Q: What is the target, and where does the binder sit?

A: It is the protein component of ribonuclease P, the enzyme that trims precursor tRNAs. The binder, a nanobody, is modelled against a patch of loops, a short stretch of helix and neighbouring strands. All structures and outcomes here are computed, and none has been confirmed by experiment.

Q: The target sequence is: MQSRFRLSEDKRFAEIHREGLSVANRLLVVRVLKNDLSHNRYAFMVSKRLGNAVTRNRIRRRLREVVRNTRLRNGWDAVFIVRKGAESADFGALRQSARNVLSRANILDKDSEKETL

The starting nanobody, numbered sequentially rather than by an antibody scheme, is: QVQLQESGGGLVQAGGSLRLSCAVSGSIVSNYTMDWYRQAPGKQRELVASLGRNGYSVYADSVKGRFTITRDNAKNTVYLQMNSLKPEDTAVYYCHAERLIGRRSSDSEKYWGQGTQVTVSS

Folding the sequences together gives this model.
Amino acid sequence: MQSRFRLSEDKRFAEIHREGLSVANRLLVVRVLKNDLSHNRYAFMVSKRLGNAVTRNRIRRRLREVVRNTRLRNGWDAVFIVRKGAESADFGALRQSARNVLSRANILDKDSEKETL
Amino acid sequence: QVQLQESGGGLVQAGGSLRLSCAVSGSIVSNYTMDWYRQAPGKQRELVASLGRNGYSVYADSVKGRFTITRDNAKNTVYLQMNSLKPEDTAVYYCHAERLIGRRSSDSEKYWGQGTQVTVSS
Repeated sequence: MQSRFRLSEDKRFAEIHREGLSVANRLLVVRVLKNDLSHNRYAFMVSKRLGNAVTRNRIRRRLREVVRNTRLRNGWDAVFIVRKGAESADFGALRQSARNVLSRANILDKDSEKETL
Repeated sequence: QVQLQESGGGLVQAGGSLRLSCAVSGSIVSNYTMDWYRQAPGKQRELVASLGRNGYSVYADSVKGRFTITRDNAKNTVYLQMNSLKPEDTAVYYCHAERLIGRRSSDSEKYWGQGTQVTVSS
């Protein structure tokens, strides 16, 4: 993921934790907060309890692919918090979980055609 | 031409209620994600509530449980019901409509109302 789309600043994480809108399902929590940029930024928080580095990096890559291939409203910072069970989910299940929380947070538009690769 | 007109603002005592309306003309309200923002003097505009085309509503933590966003498609209008109002809710409230343009682009149509003042006295 290009660095301009990456959240990495501790102060911003604290703001998102404190002030962000939160939506959850079985596999994911997403916290979103409006930014003043023309693009979105993402973080994918995968606990060490979900597996080794290979497993955790696979989950991150899949989630990055979902956000890259989904038409989303711009100008949002989004933190995905990956829950227990995601390490055993196939890509389709993880994709549907991510799209569900993004849709319920009103970041993913109902008629997004990009998700139908 | 799409236009948004807010109404229902005013002066109310703390603990009171107001209902804001956002009448949409020039298009169908259900085609848009409809948001309410607010801006207090000297502060940045902040999202208060959002209602998606899919019918999901989401709220800022500061208003959750007190504010409710709804849509009436027959009247082409979005509402913000504001209960248990606090002085901290004092702001100009703006209606916002957004939809993505085309099938493969992140470009969007965005429209703003002129705002309605809400003042909550203690």

In the binder's CDR2, Y56 packs against target R104 and makes a backbone hydrogen bond to target N106. In CDR3, S106 grazes target N74. Does Y56F with S106G render the binder less effective?

A: No, it is predicted to be about equally effective, so the starting design remains the baseline, our best so far. F56 keeps the same contacts, suggesting the hydroxyl is dispensable. G106 only brushes the target, while binder S105 gains packing and a hydrogen bond with target L72.

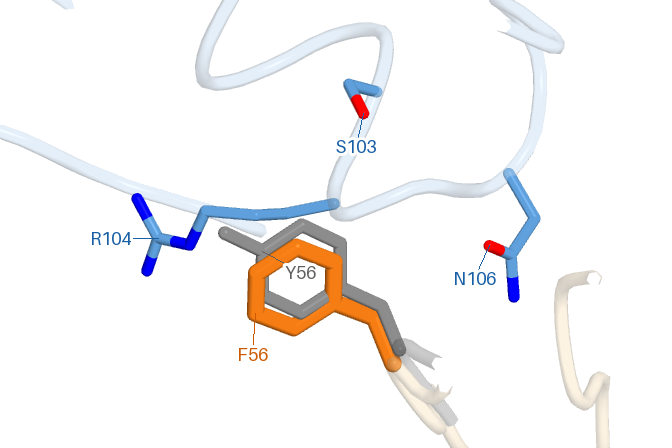
Y56F beside target S103, R104 and N106, with the old side chain gray, the new one orange and target residues blue. Dashes in these pictures mark polar contacts in a single prediction; the discussion ignores those that don't recur across predictions.

Q: Also in CDR2, G52 makes a backbone hydrogen bond to target N106, and V58 packs against target L21 and A105. Tell me whether G52V with V58P leaves binding better or worse.

A: Far worse in the prediction, with no reliable placement of the binder. Valine may crowd the space glycine leaves, or proline may distort the backbone.

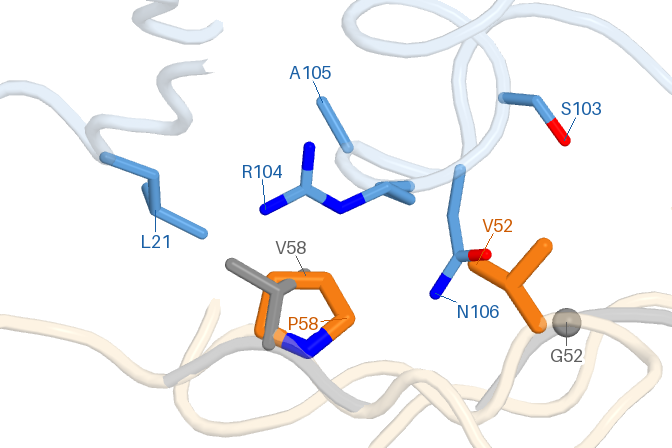
G52V and V58P laid onto the earlier pose, near target L21, A105 and N106.

Q: Binder D35, by CDR1, forms a salt bridge with target R73. I'm tempted to drop D35S from the panel. Would that mean missing a better binder?

A: No, drop it; predicted binding falls sharply, and no convincing complex emerges. Serine is short and uncharged, so the loss suggests that pairing with R73 anchors the interface.

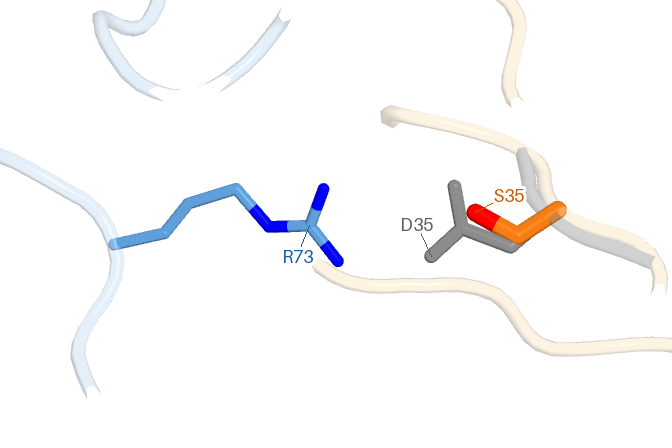
D35S laid onto the earlier pose, beside target R73.

Q: Binder S106 only skims target N74. True or false: the S106N variant would outperform the baseline.

A: True, it is predicted to bind better and becomes the baseline. The asparagine hydrogen-bonds to the backbone of target L72 and makes a backbone hydrogen bond with N74. Its amide probably reaches partners that serine cannot.

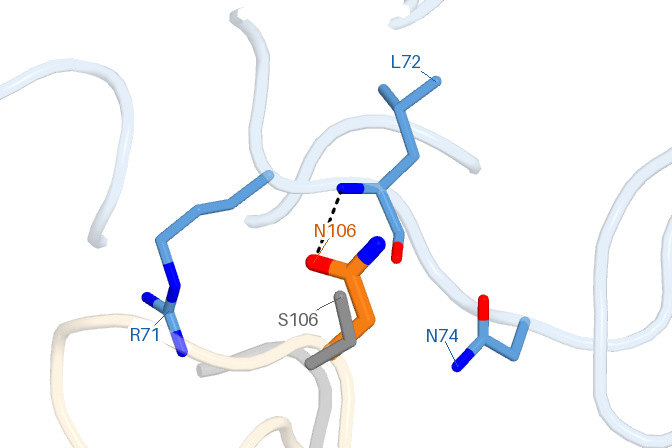
S106N beside target R71, L72 and N74.

Q: Binder G52 has its backbone bond to target N106, and I101 in CDR3 now just brushes target R71. Where does the variant with G52Y and I101Y land relative to the baseline?

A: Far below it in predicted binding, without a dependable pose. Both variants that enlarge G52 fare badly, hinting at a tight space, though each carries a second swap.

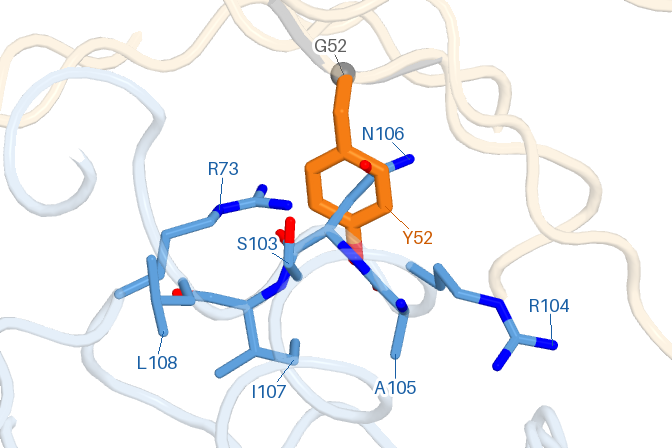
G52Y laid onto the earlier pose, near target R73 and S103 through L108.

Q: Binder Y56 rests on target R104, with a backbone bond to target N106. Does Y56I render the binder less effective?

A: Yes, less effective according to the prediction. Both contacts persist, so they alone don't explain the decline. A flat ring may lie against arginine better than a branched chain does.

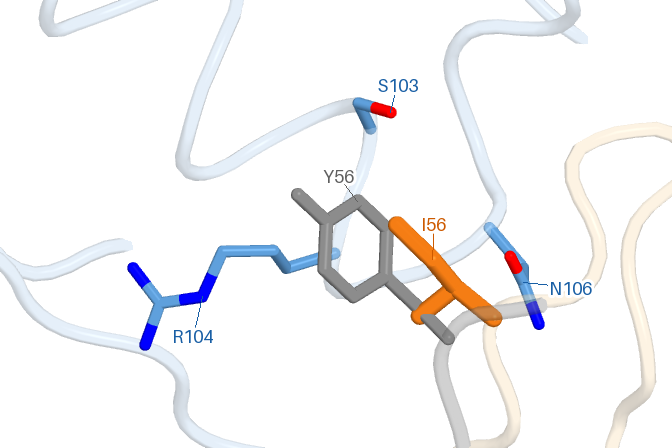
Y56I beside target S103, R104 and N106.

Q: Starting from that same tyrosine on target R104, tell me whether Y56L leaves binding better or worse.

A: Worse, as computed. Leucine also keeps both contacts, and binder S50 adds packing against target N106. With phenylalanine apparently tolerated and both aliphatic residues losing ground, the aromatic ring seems to matter.

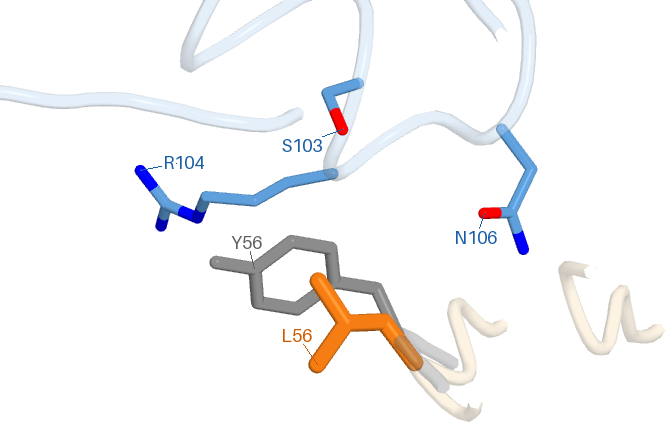
Y56L beside target S103, R104 and N106.

Q: In CDR2, N54 hydrogen-bonds to target S103, including its backbone, and V58 sits against target L21 and A105. Would dropping N54L with V58G mean missing a better binder?

A: No, predicted binding declines. L54 merely grazes S103, G58 gives up the valine's packing, and binder S50 loses its backbone bond to target N106. Polar and hydrophobic contacts vanish together, so either swap could be responsible.

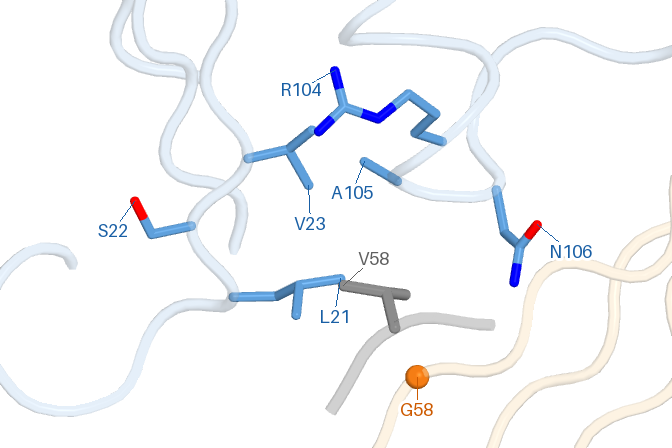
V58G near target L21, A105 and N106.

Q: Take binder V58 alone, packed on target L21 and A105. True or false: V58L would outperform the baseline.

A: False, it is predicted to underperform badly, and its pose is uncertain. Leucine is hydrophobic too, but longer and branched farther out, so this spot probably depends on valine's compact shape.

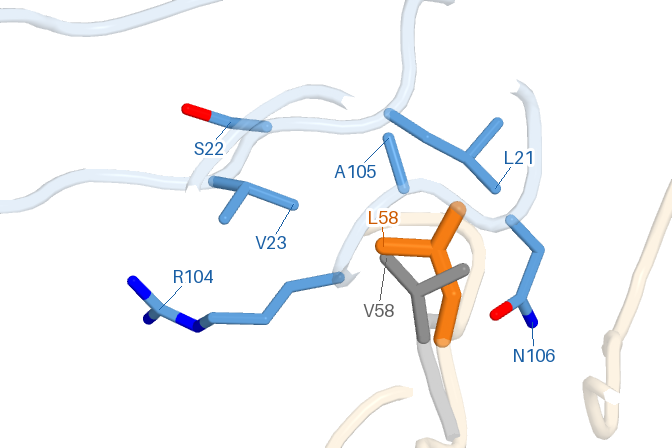
V58L near target L21, V23, A105 and N106.

Q: In CDR1, T33 packs against target R73. Where does T33K land?

A: Far below the baseline in predicted binding, with no trustworthy pose. Lysine puts a long, positive side chain beside an arginine, so repulsion or crowding is the likely cause.

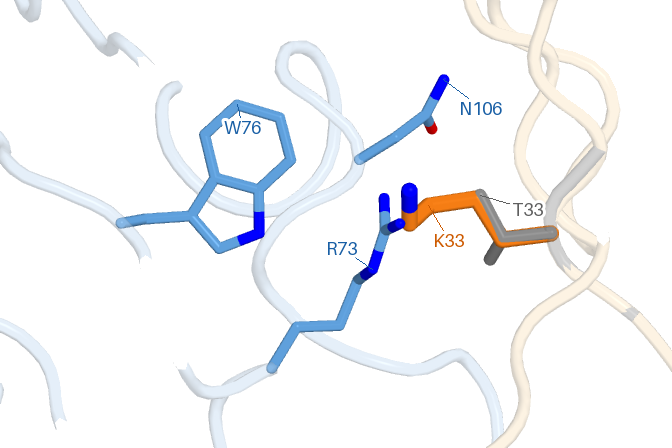
T33K laid onto the earlier pose, near target R73, W76 and N106.

Q: With that threonine still against target R73, does T33I render the binder less effective?

A: No, it is predicted to be more effective, and it joins S106N in the baseline. Isoleucine packs against R73 and also reaches target D109, probably filling space without adding charge. In CDR3, R103 gains a backbone-to-backbone hydrogen bond with target E115, while S105 loses its backbone bond to target R71.

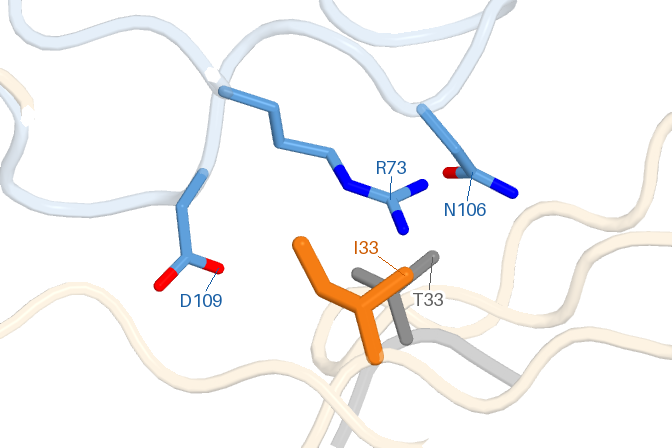
T33I beside target R73, N106 and D109.

Q: Binder I33 now spans target R73 and D109, and I101 lightly touches target R71. Tell me whether I33V with I101L leaves binding better or worse.

A: Worse, by the prediction. Valine keeps R73 but not D109, and L101 still only grazes R71. Binder L100 loses target L72 and binder R103 loses target E115, though S105 regains its bond. Shorter reach at position 33 is a plausible cause, but I101L may contribute.

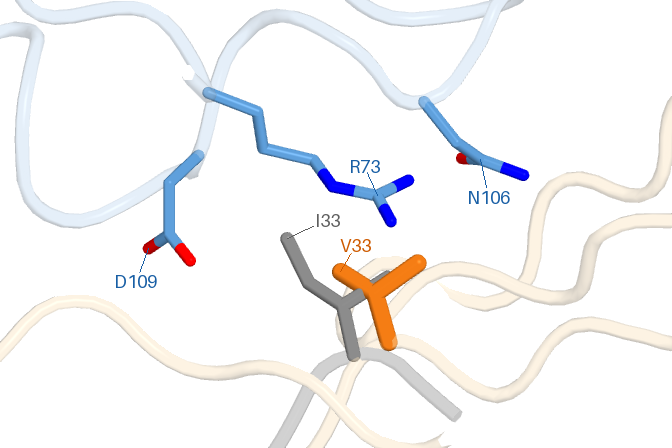
I33V beside target R73, N106 and D109.

Q: The binder's N106 packs against target R71, L72 and N74, hydrogen-bonding with the last two. If I drop N106L, do I miss a better binder?

A: No, predicted binding falls steeply. Leucine only brushes R71, and binder R103 and R104 lose target E115 and L117, although R103 gains a backbone bond to R71. Leucine is similar in size to asparagine, which points to the missing amide.

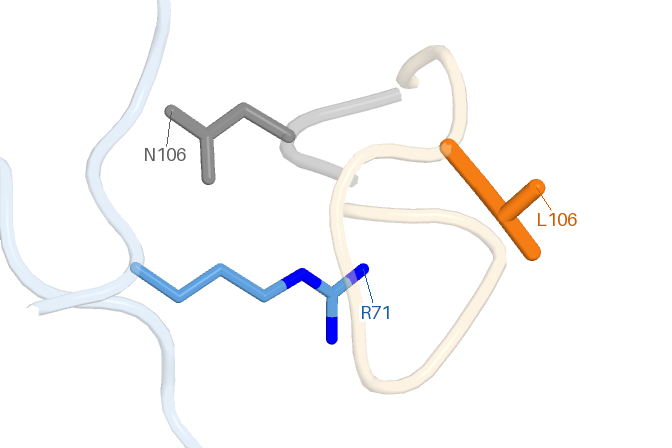
N106L near target R71, with the old binder laid onto the new pose.

Q: Begin again from that asparagine, bonded to target L72 and N74. True or false: N106F would outperform the baseline.

A: False, it is expected to underperform, though less severely than leucine. The ring retains the packing and the backbone bond to N74, but the other hydrogen bonds go. Binder L100 trades target L72 for R73, and binder R103 loses target E115. Packing seems only a partial substitute for the amide.

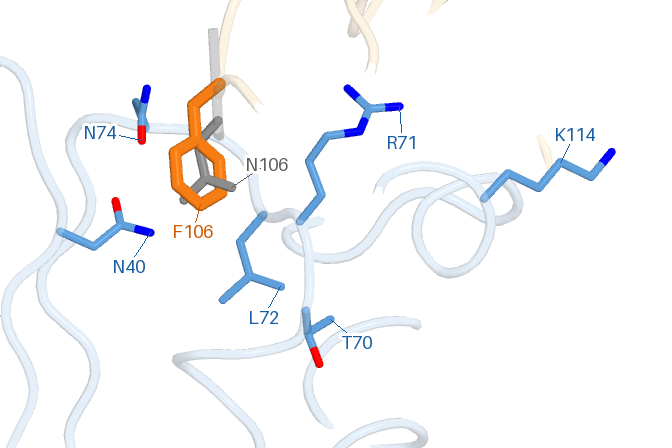
N106F near target T70, R71, L72 and N74.

Q: In CDR3, E98 packs against target R73 and forms a salt bridge with it, while S105 grazes target R71. Where does E98D with S105T land?

A: Above the baseline in predicted binding, so both swaps carry forward. D98 keeps the packing and salt bridge, and T105 still just skims R71. Binder K110 gains a hydrogen bond to target N74 and no longer sits near the like-charged target K34. A shorter acid may settle the loop more favorably, but neither swap is tested alone.

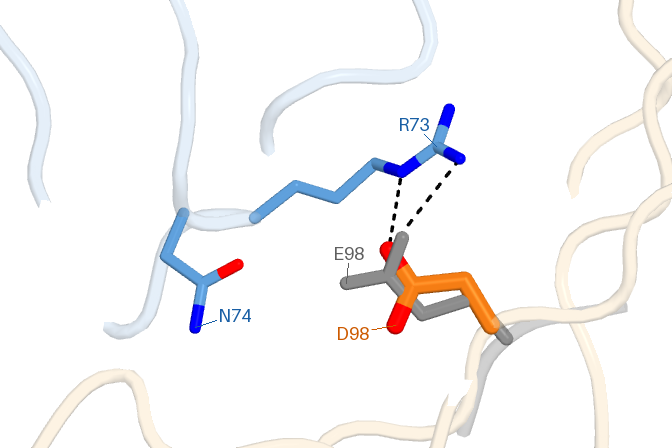
E98D beside target R73 and N74.

Q: Binder S108, in CDR3, makes only faint contact with target N74. Does S108F render the binder less effective?

A: Yes, far less effective in the prediction. The ring packs against target L72 and R73, and binder R53 gains packing on target D111. However, binder L100 and N106 lose their packing on L72, and binder K110 loses its bond to N74. The bulky ring appears to displace better contacts.

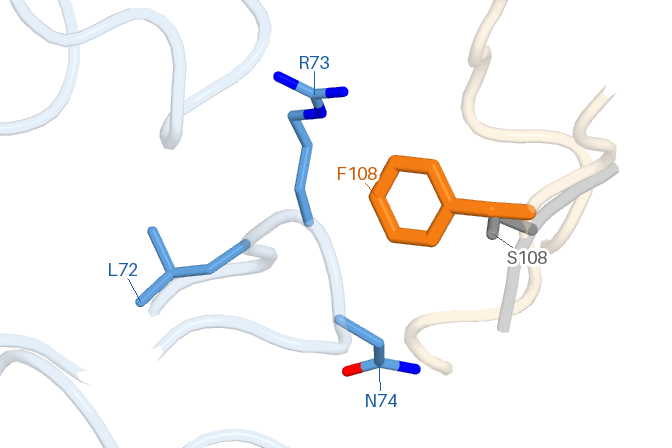
S108F beside target L72, R73 and N74.

Q: Which design comes out best overall?

A: The one carrying T33I, E98D, S105T and S106N. It is predicted to bind far better than the start, with a confidently modelled interface.

Its sequence is: QVQLQESGGGLVQAGGSLRLSCAVSGSIVSNYIMDWYRQAPGKQRELVASLGRNGYSVYADSVKGRFTITRDNAKNTVYLQMNSLKPEDTAVYYCHADRLIGRRTNDSEKYWGQGTQVTVSS

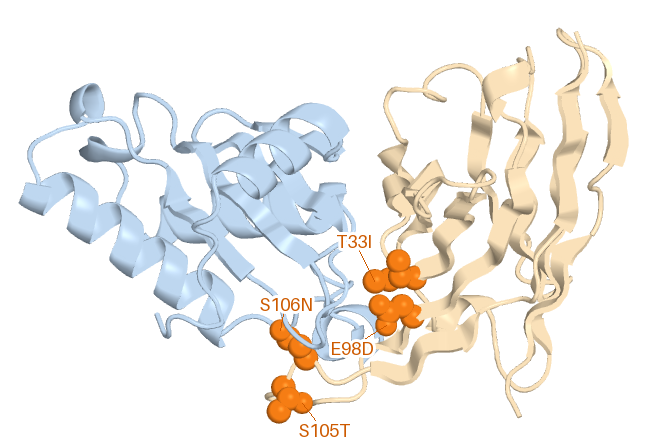
The final complex, with the target pale blue, the binder pale orange and the side chains that differ from the start as orange spheres.

Q: So what does this target want from a binder?

A: The predictions favor surrounding target R73 with acids at binder positions 35 and 98 and an isoleucine at 33. Along the target's R71 to N74 loop, they favor an amide at binder 106, supported by the packing of L100 and hydrogen bonds from G102 and K110.

In CDR2, they favor an aromatic ring at 56 against target R104 and a compact valine at 58 against target L21 and A105. The best design also keeps binder S50 and N54 hydrogen-bonded to target N106 and S103, binder R53 paired with target D109, and framework L47 against target L21 and W76.

They disfavor removing the acid at binder 35, lysine at 33, aliphatic residues at 56, hydrophobic replacements for the amide at 106, and extra bulk at 58 or 108. Glycine looks safest at 52, though that evidence comes only from paired swaps.